The target is a universal stress protein family protein from Paenimyroides.

Target sequence: MSAVKKVLIPTDFNVKSLNVLLEFLRRNPNDQFEVILAHGYDMSYSFRDLLFYSEYKILKKIQSEEFRESCKLIENTYQSKITKLKFSILTGSTKRYVKNYVEANNIDCIVCCNDYKMKFKSRDSFNLLPYLKATKVEIINIENTQNVVSELEHSEQLADIFLSSVEQ

Starting minibinder sequence: SELEEVLEEVFDTLEEQGSDPQTVEDFRKEMERKMNDPSASDRHIAVLALFRLKEILREEGFTEKKRRAFRKSVVALFKIVFN

Structure prediction before any mutation:
């Protein structure tokens, strides 16, 4: 009897950041996950954002359509392994805030790539990884997600699962 | 371009597998419109192509022969999306 694990993956909302998720799914072929793609967004200098805060509006502001569509494709393709894929904006840039977030949301583990360089479209965005590492939640680091061999393996696995999903 | 080459492979394979000619023509025209739209990236177009292909294969019936016929093109589309 396997439980669905809730995994949090920090992202800059660039498509390349999704390679961590793809490699994690490849390494865990028999497991199911609820996936949270998390992004830090410091609202302390944006009075308008504080006053009219909406996670949806922030997501639309900082996510490209490419990124959103790529996530839909992953969720559709991996529908037997991803029970839920959602985005979350963490609006506090303190260790206490992030620790409280992880605890309140019952995060089972954090999946990241230490060598991935975040590229942010907004200066209000910040890298969650240092704050996530300060929590007591298990951290799974995935290395070498951008080499040619890994990229081909991901594409072949996605294609095979995609074609199998046509039959559903 | 790489996207154009992969899409032509998809259209050719659909024709070879006996897909409805109007369906293939509609798909081709939609992709041509997207490729001429300066706001649409190759990644976005590849995603749309994958969804449209899945829809067509479900509607027309999917077999092991079709799986083998489309695999290479589908791998190439995913490479465009994620690489």
């Amino acid at each position: 009897m396997s439980a669905v694990k809730k995994v949090l993956i920090p992202t800059d909302f660039n498509v390349k950041s999704l390679n961590v998720l793809l490699e994690f799914l490849r390494r865990n072929p028999n497991d199911q996950f609820e996936v949270i793609l998390a992004h830090g967004y410091d609202m302390s200098y944006s009075f308008r954002d504080l006053l009219f805060y909406s996670e949806y509006k922030i997501l639309k502001k900082i996510q490209s359509e490419e990124f959103r569509e790529s996530c839909k494709l992953i969720e559709n393709t991996y529908q037997s392994k991803i029970t839920k894929l959602k985005f979350s904006i963490l609006t506090g840039s303190t260790k206490r805030y992030v620790k409280n977030y992880v605890e309140a949301n019952n995060i089972d583990c954090i999946v990241c790539c230490n060598d991935y360089k975040m590229k942010f479209k907004s200066r209000d965005s910040f890298n969650l990884l240092p704050y996530l590492k300060a929590t007591k939640v298990e951290i799974i680091n995935i290395e070498n997600t951008q080499n040619v061999v890994s990229e081909l393996e991901h594409s072949e696995q996605l294609a095979d699962i995609f074609l199998s999903s046509v039959e559903q | 371009s790489e996207l154009e080459e992969v899409l032509e492979e998809v259209f050719d394979t659909l024709e070879e597998q006996g897909s409805d000619p109007q369906t293939v023509e509609d798909f081709r025209k939609e992709m041509e419109r997207k490729m001429n739209d300066p706001s649409a990236s190759d990644r976005h177009i590849a995603v749309l192509a994958l969804f449209r292909l899945k829809e067509i294969l479900r509607e027309e019936g999917f077999t092991e022969k079709k799986r083998r016929a489309f695999r290479k093109s589908v791998v190439a589309l995913f490479k465009i999306v994620f690489n």

All structures and binding outcomes here are computed predictions, and none has been checked by experiment.

S41Y is worth a look, because it is predicted to impair binding severely. In the starting design, the binder's loop residue Ser41 hydrogen-bonds to the target's Glu66. With tyrosine there, the binder cannot be placed reliably on the target, so there are no new contacts to read. The ring may be too large for a spot that suits a short hydroxyl side chain.

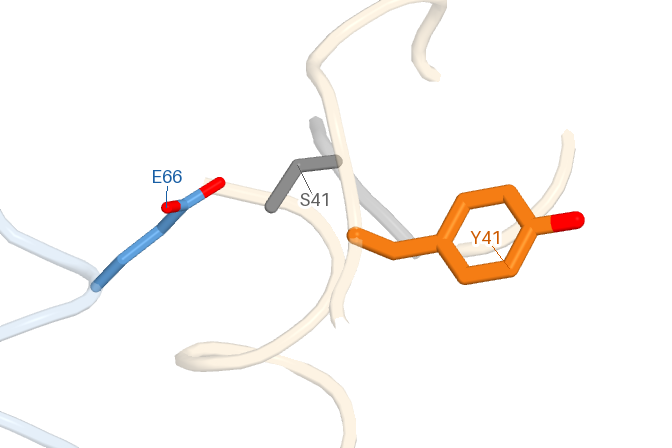
S41Y laid onto the starting design's pose near the target's Glu66, with the old side chain gray, the new one orange and the target blue. Each close-up shows one of several predicted models, with close polar atoms joined by dashes; the text counts only contacts that most of the models share.

Introduce S41H and what you get is a predicted decline in binding. Histidine rests against the target's Glu66 but does not reproduce serine's hydrogen bond. Taken with the tyrosine result, this suggests that the position needs a small donor at the right distance from the glutamate. The starting design remains the parent, the best design so far and the one on which each candidate is built.

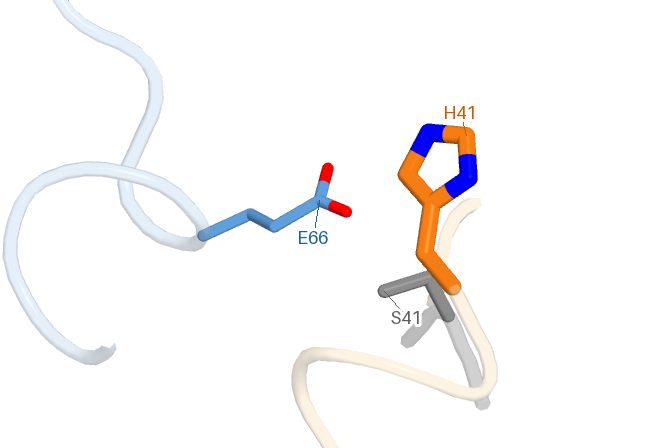
S41H beside the target's Glu66.

After R58F, the binder is expected to hold the target about as tightly as the parent does. Arg58, on binder helix 3, hydrogen-bonds to the backbone of the target's Ser165 and Val166 and also leans on Val166. Phenylalanine keeps only the packing. Either the bonds add little or the ring makes up for them, and the parent keeps its arginine.

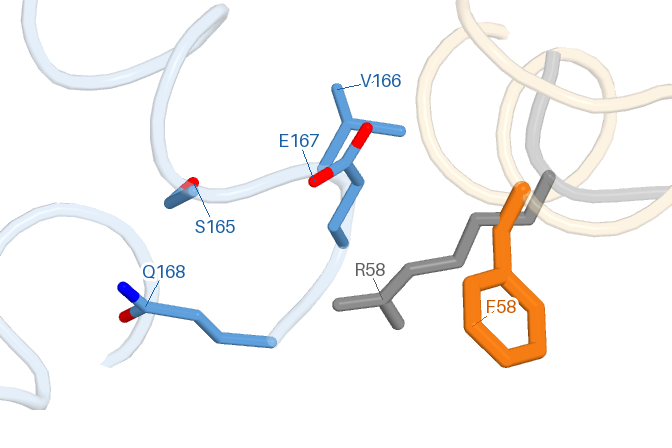
R58F with the target's Ser165, Val166, Glu167 and Gln168.

F82Y deserves a look, because it weakens modelled binding. Phe82, on binder helix 4, sits in a mostly hydrophobic pocket formed by the target's Val15, Leu18, Leu22, Ser70, Ile74 and Leu158. Tyrosine trades Leu18 for Leu73 and adds a hydrogen bond to the Ser70 backbone. That bond probably fails to repay the cost of burying a hydroxyl among nonpolar side chains.

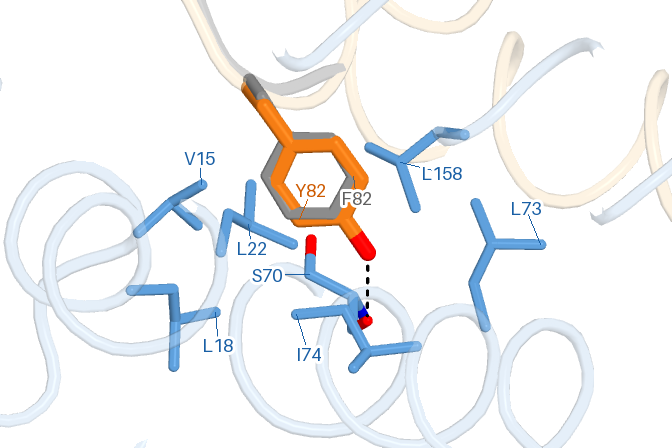
F82Y among the target's Val15, Leu18, Leu22, Ser70, Leu73, Ile74 and Leu158.

Introduce F82V and the prediction is a drop in binding. Where the binder's phenylalanine fills the pocket, valine only grazes the target's Asn19, Leu22, Ser155 and Leu158. The binder's Arg43 is no longer close to the like-charged Lys16 of the target, but this does not rescue the candidate. The pocket seems to need bulk as well as hydrophobicity.

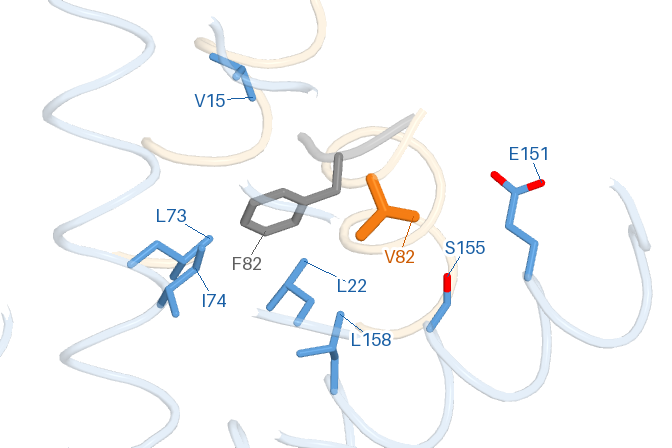
F82V with target residues including Val15, Leu22, Ser155 and Leu158.

With L50T, the binder's computed hold on the target is much the same as the parent's. Leu50, on binder helix 3, lies against the target's Leu73 and Phe162, and threonine reaches both. Its methyl group may supply enough nonpolar contact, but with no gain the mutation is not kept.

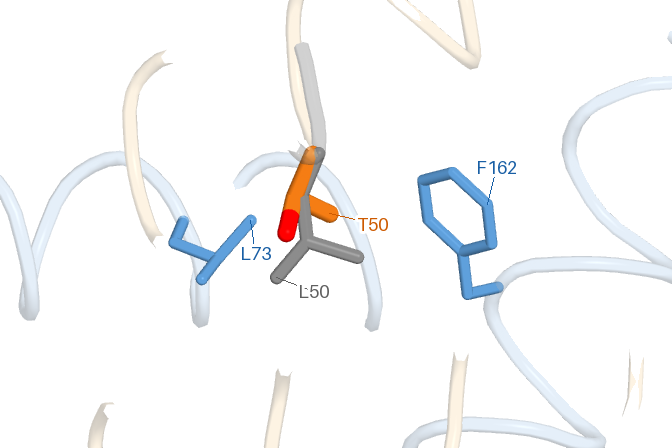
L50T next to the target's Leu73 and Phe162.

K54L is worth noting, because it doesn't move predicted binding. Lys54, on binder helix 3, hydrogen-bonds to the target's Asn76 and Ser165 and runs along Phe162, Ser165 and Val166. Leucine gives up the hydrogen bonds while still touching Phe162 and Val166. Hydrophobic contact plausibly offsets the polar loss, and the parent is unchanged.

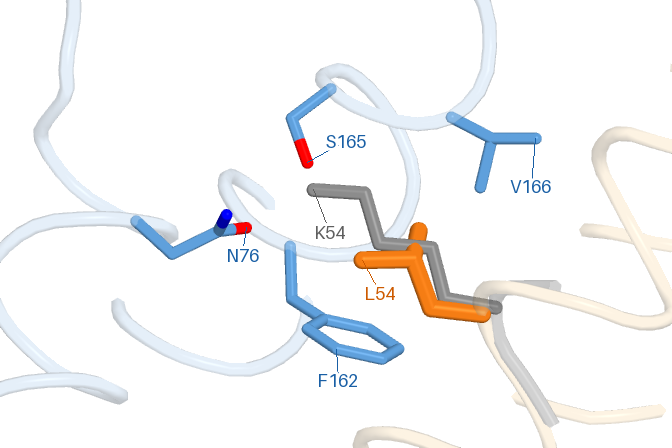
K54L with the target's Asn76, Phe162, Ser165 and Val166.

Make T63N and you get no shift in computed binding. The position lies in a binder loop, where neither threonine nor asparagine makes a lasting contact with the target. A swap between small polar residues there would be expected to matter little.

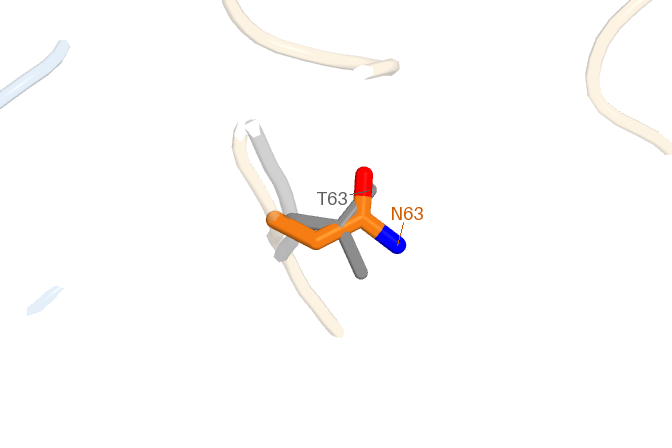
T63N, with no target residue near enough to draw.

After V75T, the binder is predicted to hold the target more tightly than the parent does. Val75, on binder helix 4, touches the target's Ser155, Glu156 and Ala159, and threonine retains Ser155 and Glu156. Elsewhere, binder His44 and Lys54 gain packing against target Glu69 and Asn76 respectively, while binder Arg71 leaves target Leu163.

Threonine has nearly the shape of valine, and its hydroxyl may be more at home beside a serine and a glutamate, although no new hydrogen bond appears. The His44 contact is unlikely to be the whole reason, since it also turns up in neutral and poorer candidates. V75T is carried forward in the new parent.

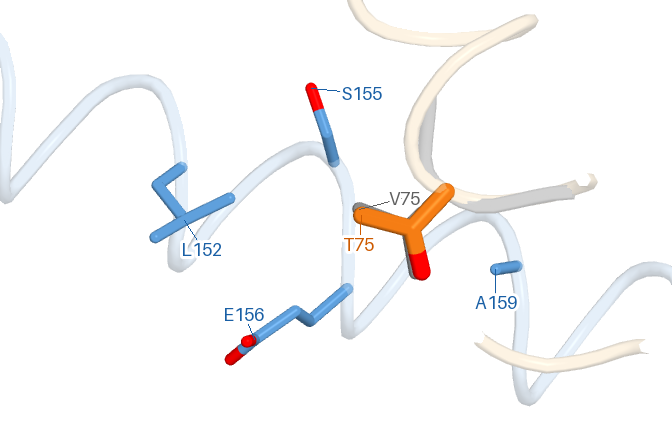
V75T with the target's Leu152, Ser155, Glu156 and Ala159.

R71K merits a look, because it leaves modelled binding where it is. Arg71, on binder helix 4, forms a salt bridge with the target's Asp160. Lysine preserves the bridge and also packs against the aspartate. A positive charge from either residue appears to serve, and arginine stays.

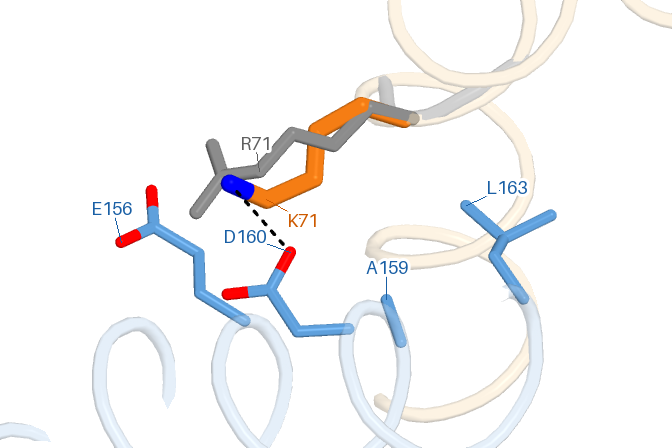
R71K with the target's Glu156, Ala159, Asp160 and Leu163.

Introduce K54R and the result is weaker predicted binding. In this parent, the binder's Lys54 hydrogen-bonds to the target's Asn76 and Ser165 and packs against them, as well as against Phe162 and Val166. Arginine stays on Phe162 and Ser165, bonding to the Ser165 backbone, but loses Asn76 and Val166. Leucine gives up the Asn76 bond without penalty, so the trouble may be losing polar and hydrophobic contact together with no new partner in return.

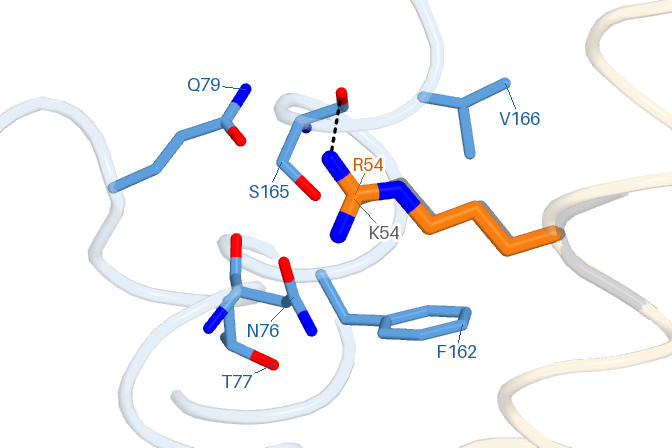
K54R with target residues including Asn76, Phe162, Ser165 and Val166.

After F70W, the binder is expected to grip the target more loosely than the parent does. Phe70, on binder helix 4, only brushes the target's Leu163, whereas tryptophan packs against it. Hydrogen bonds involving backbone atoms also appear, from binder Arg67 to target Asp160 and from binder Lys79 to target Ser155, while binder Lys54 loses its packing against target Asn76. These changes are mostly gains and do not explain the decline.

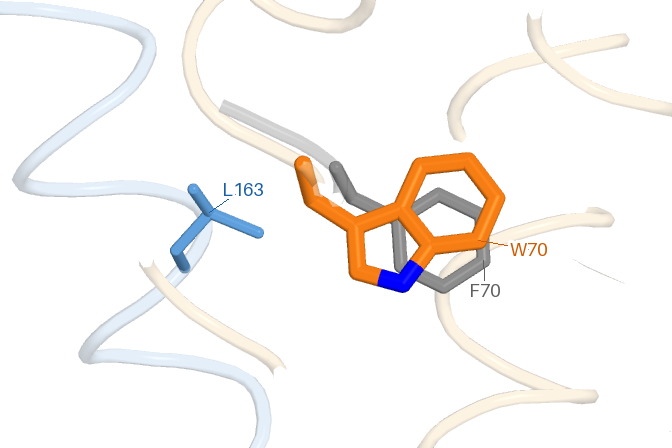
F70W beside the target's Leu163.

F78M is of interest, because it makes no real difference to computed binding. Phe78, on binder helix 4, covers the target's Leu73, Ser155, Leu158, Ala159 and Phe162. Methionine keeps Leu73, Leu158 and Phe162, and the binder's nearby Phe82 exchanges target Leu18 for Leu73. Covering the large hydrophobic residues seems sufficient, with or without a ring. The parent retains Phe78.

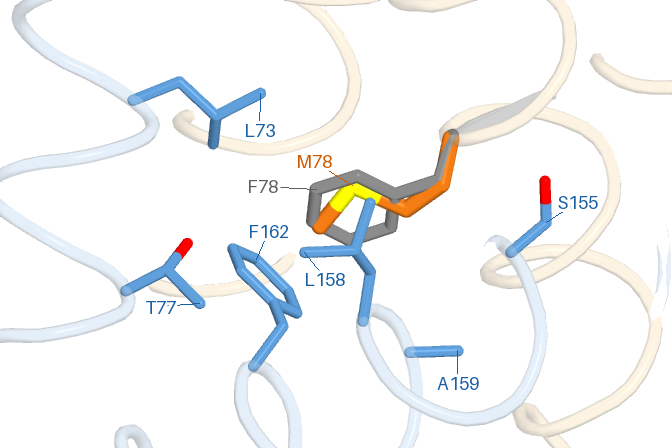
F78M with target residues including Leu73, Leu158, Ala159 and Phe162.

Put in F62L and predicted binding stays level. From its binder loop, Phe62 contacts the target's Leu163, Val166 and Glu167, and leucine does the same. This patch apparently accepts an aliphatic side chain as readily as an aromatic one. The mutation is not adopted.

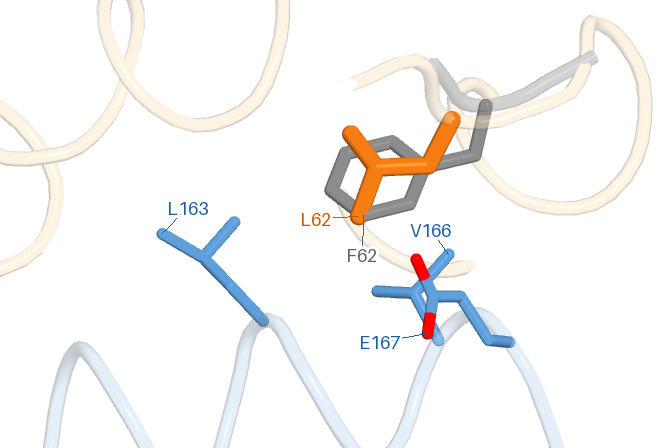
F62L with the target's Leu163, Val166 and Glu167.

After F51L, the modelled binder holds on more tightly than the parent does. Phe51, on binder helix 3, lies against the target's Lys72, Leu73 and Asn76, and so does leucine. The differences are around it: binder Val47 gains contact with target Ser70, and binder Leu48 with target Glu69. Binder Lys54 now bonds to the backbone of target Asn76 in place of its earlier bond and packing there, and binder Phe82 loses target Leu18.

The smaller side chain may let helix 3 settle more snugly along the target helix. F51L joins V75T in the parent.

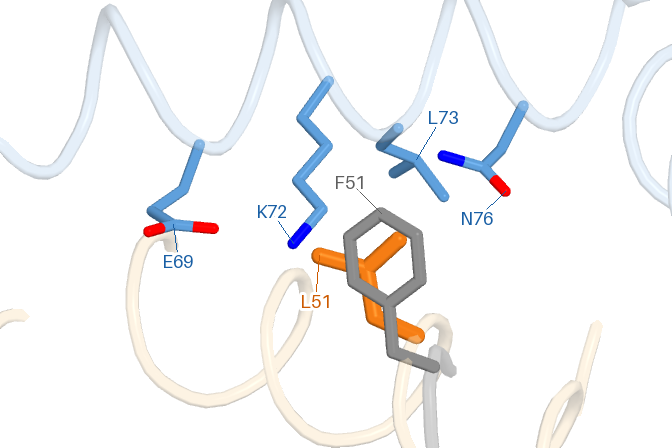
F51L with the target's Glu69, Lys72, Leu73 and Asn76.

K54R is worth another look on this parent, because here it doesn't move predicted binding. The binder's Lys54 now hydrogen-bonds to the target's Gln79, Ser165 and Asn76 backbone. Arginine again loses Val166 and the bond to Asn76, but this time it packs against Asn76 as well as Phe162, and bonds to Gln79 as well as Ser165. Binder Leu51 slips off target Asn76. Reaching Asn76 and Gln79 may be why the same mutation is tolerated in this setting. Lysine stays.

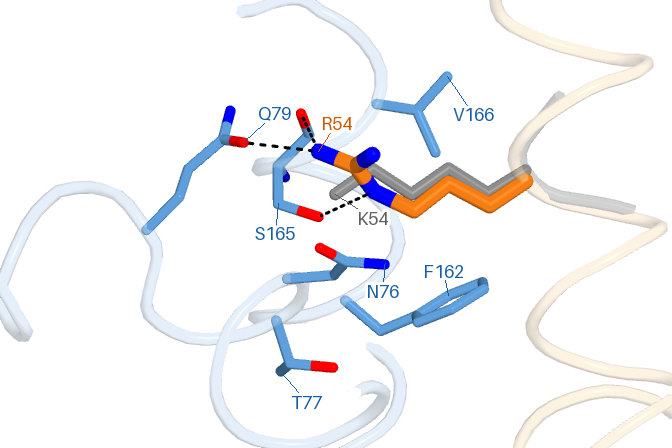
K54R with target residues including Asn76, Gln79, Phe162 and Ser165.

Introduce K79R and what you get is no change in expected binding. Lys79, on binder helix 4, by now only skims the target's Ser155, and arginine makes similarly faint contact with Leu152 and Ser155. The backbone hydrogen bond between binder Asn83 and target Lys16 disappears at no evident cost. The position seems peripheral, and the mutation is left out.

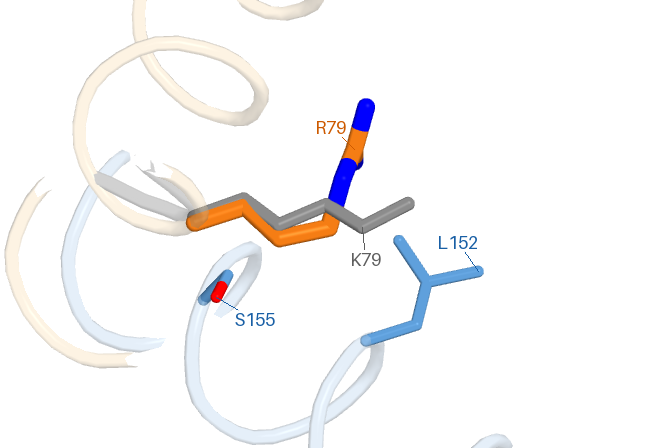
K79R with the target's Leu152 and Ser155.

The best design overall is F51L/V75T. It is predicted to bind far better than the starting design, and its interface is modelled with confidence.

Final sequence: SELEEVLEEVFDTLEEQGSDPQTVEDFRKEMERKMNDPSASDRHIAVLALLRLKEILREEGFTEKKRRAFRKSVTALFKIVFN

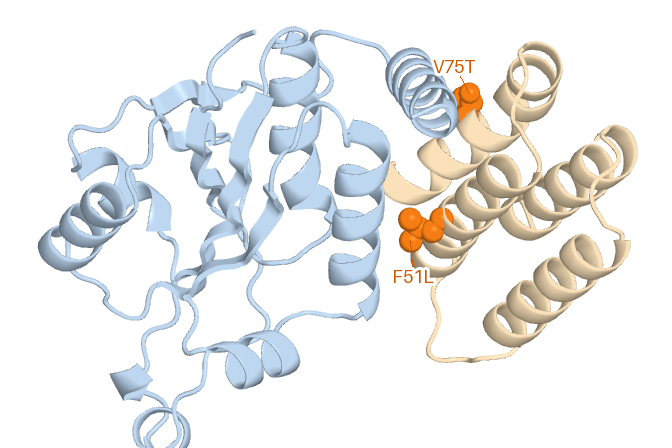
The final complex, with the target pale blue, the binder pale orange and the F51L/V75T side chains as orange spheres.

The predictions favor a binder whose helices 3 and 4 lay nonpolar side chains over the target's Leu73, Leu158 and Phe162. Binder position 82 does best with phenylalanine, which also reaches target Val15, Leu22 and Ile74. Other hydrophobic positions on the binder are more forgiving: threonine at 50, leucine at 62 and methionine at 78 are each tolerated singly. Predicted binding improves with leucine in place of phenylalanine at 51, against target Lys72, Leu73 and Asn76, and with threonine in place of valine at 75, beside target Ser155 and Glu156.

Around this core, the predictions favor a small hydrogen-bonding serine at binder position 41 for target Glu66, and accept arginine or lysine at 71 for target Asp160. Lysine at 54 combines hydrogen bonds with packing against target Phe162 and Val166; leucine matches it in the starting design, while arginine is at best neutral. The changes they disfavor on the binder are a ring at 41, a hydroxyl or a small side chain at 82, and tryptophan at 70, even where these add new contacts.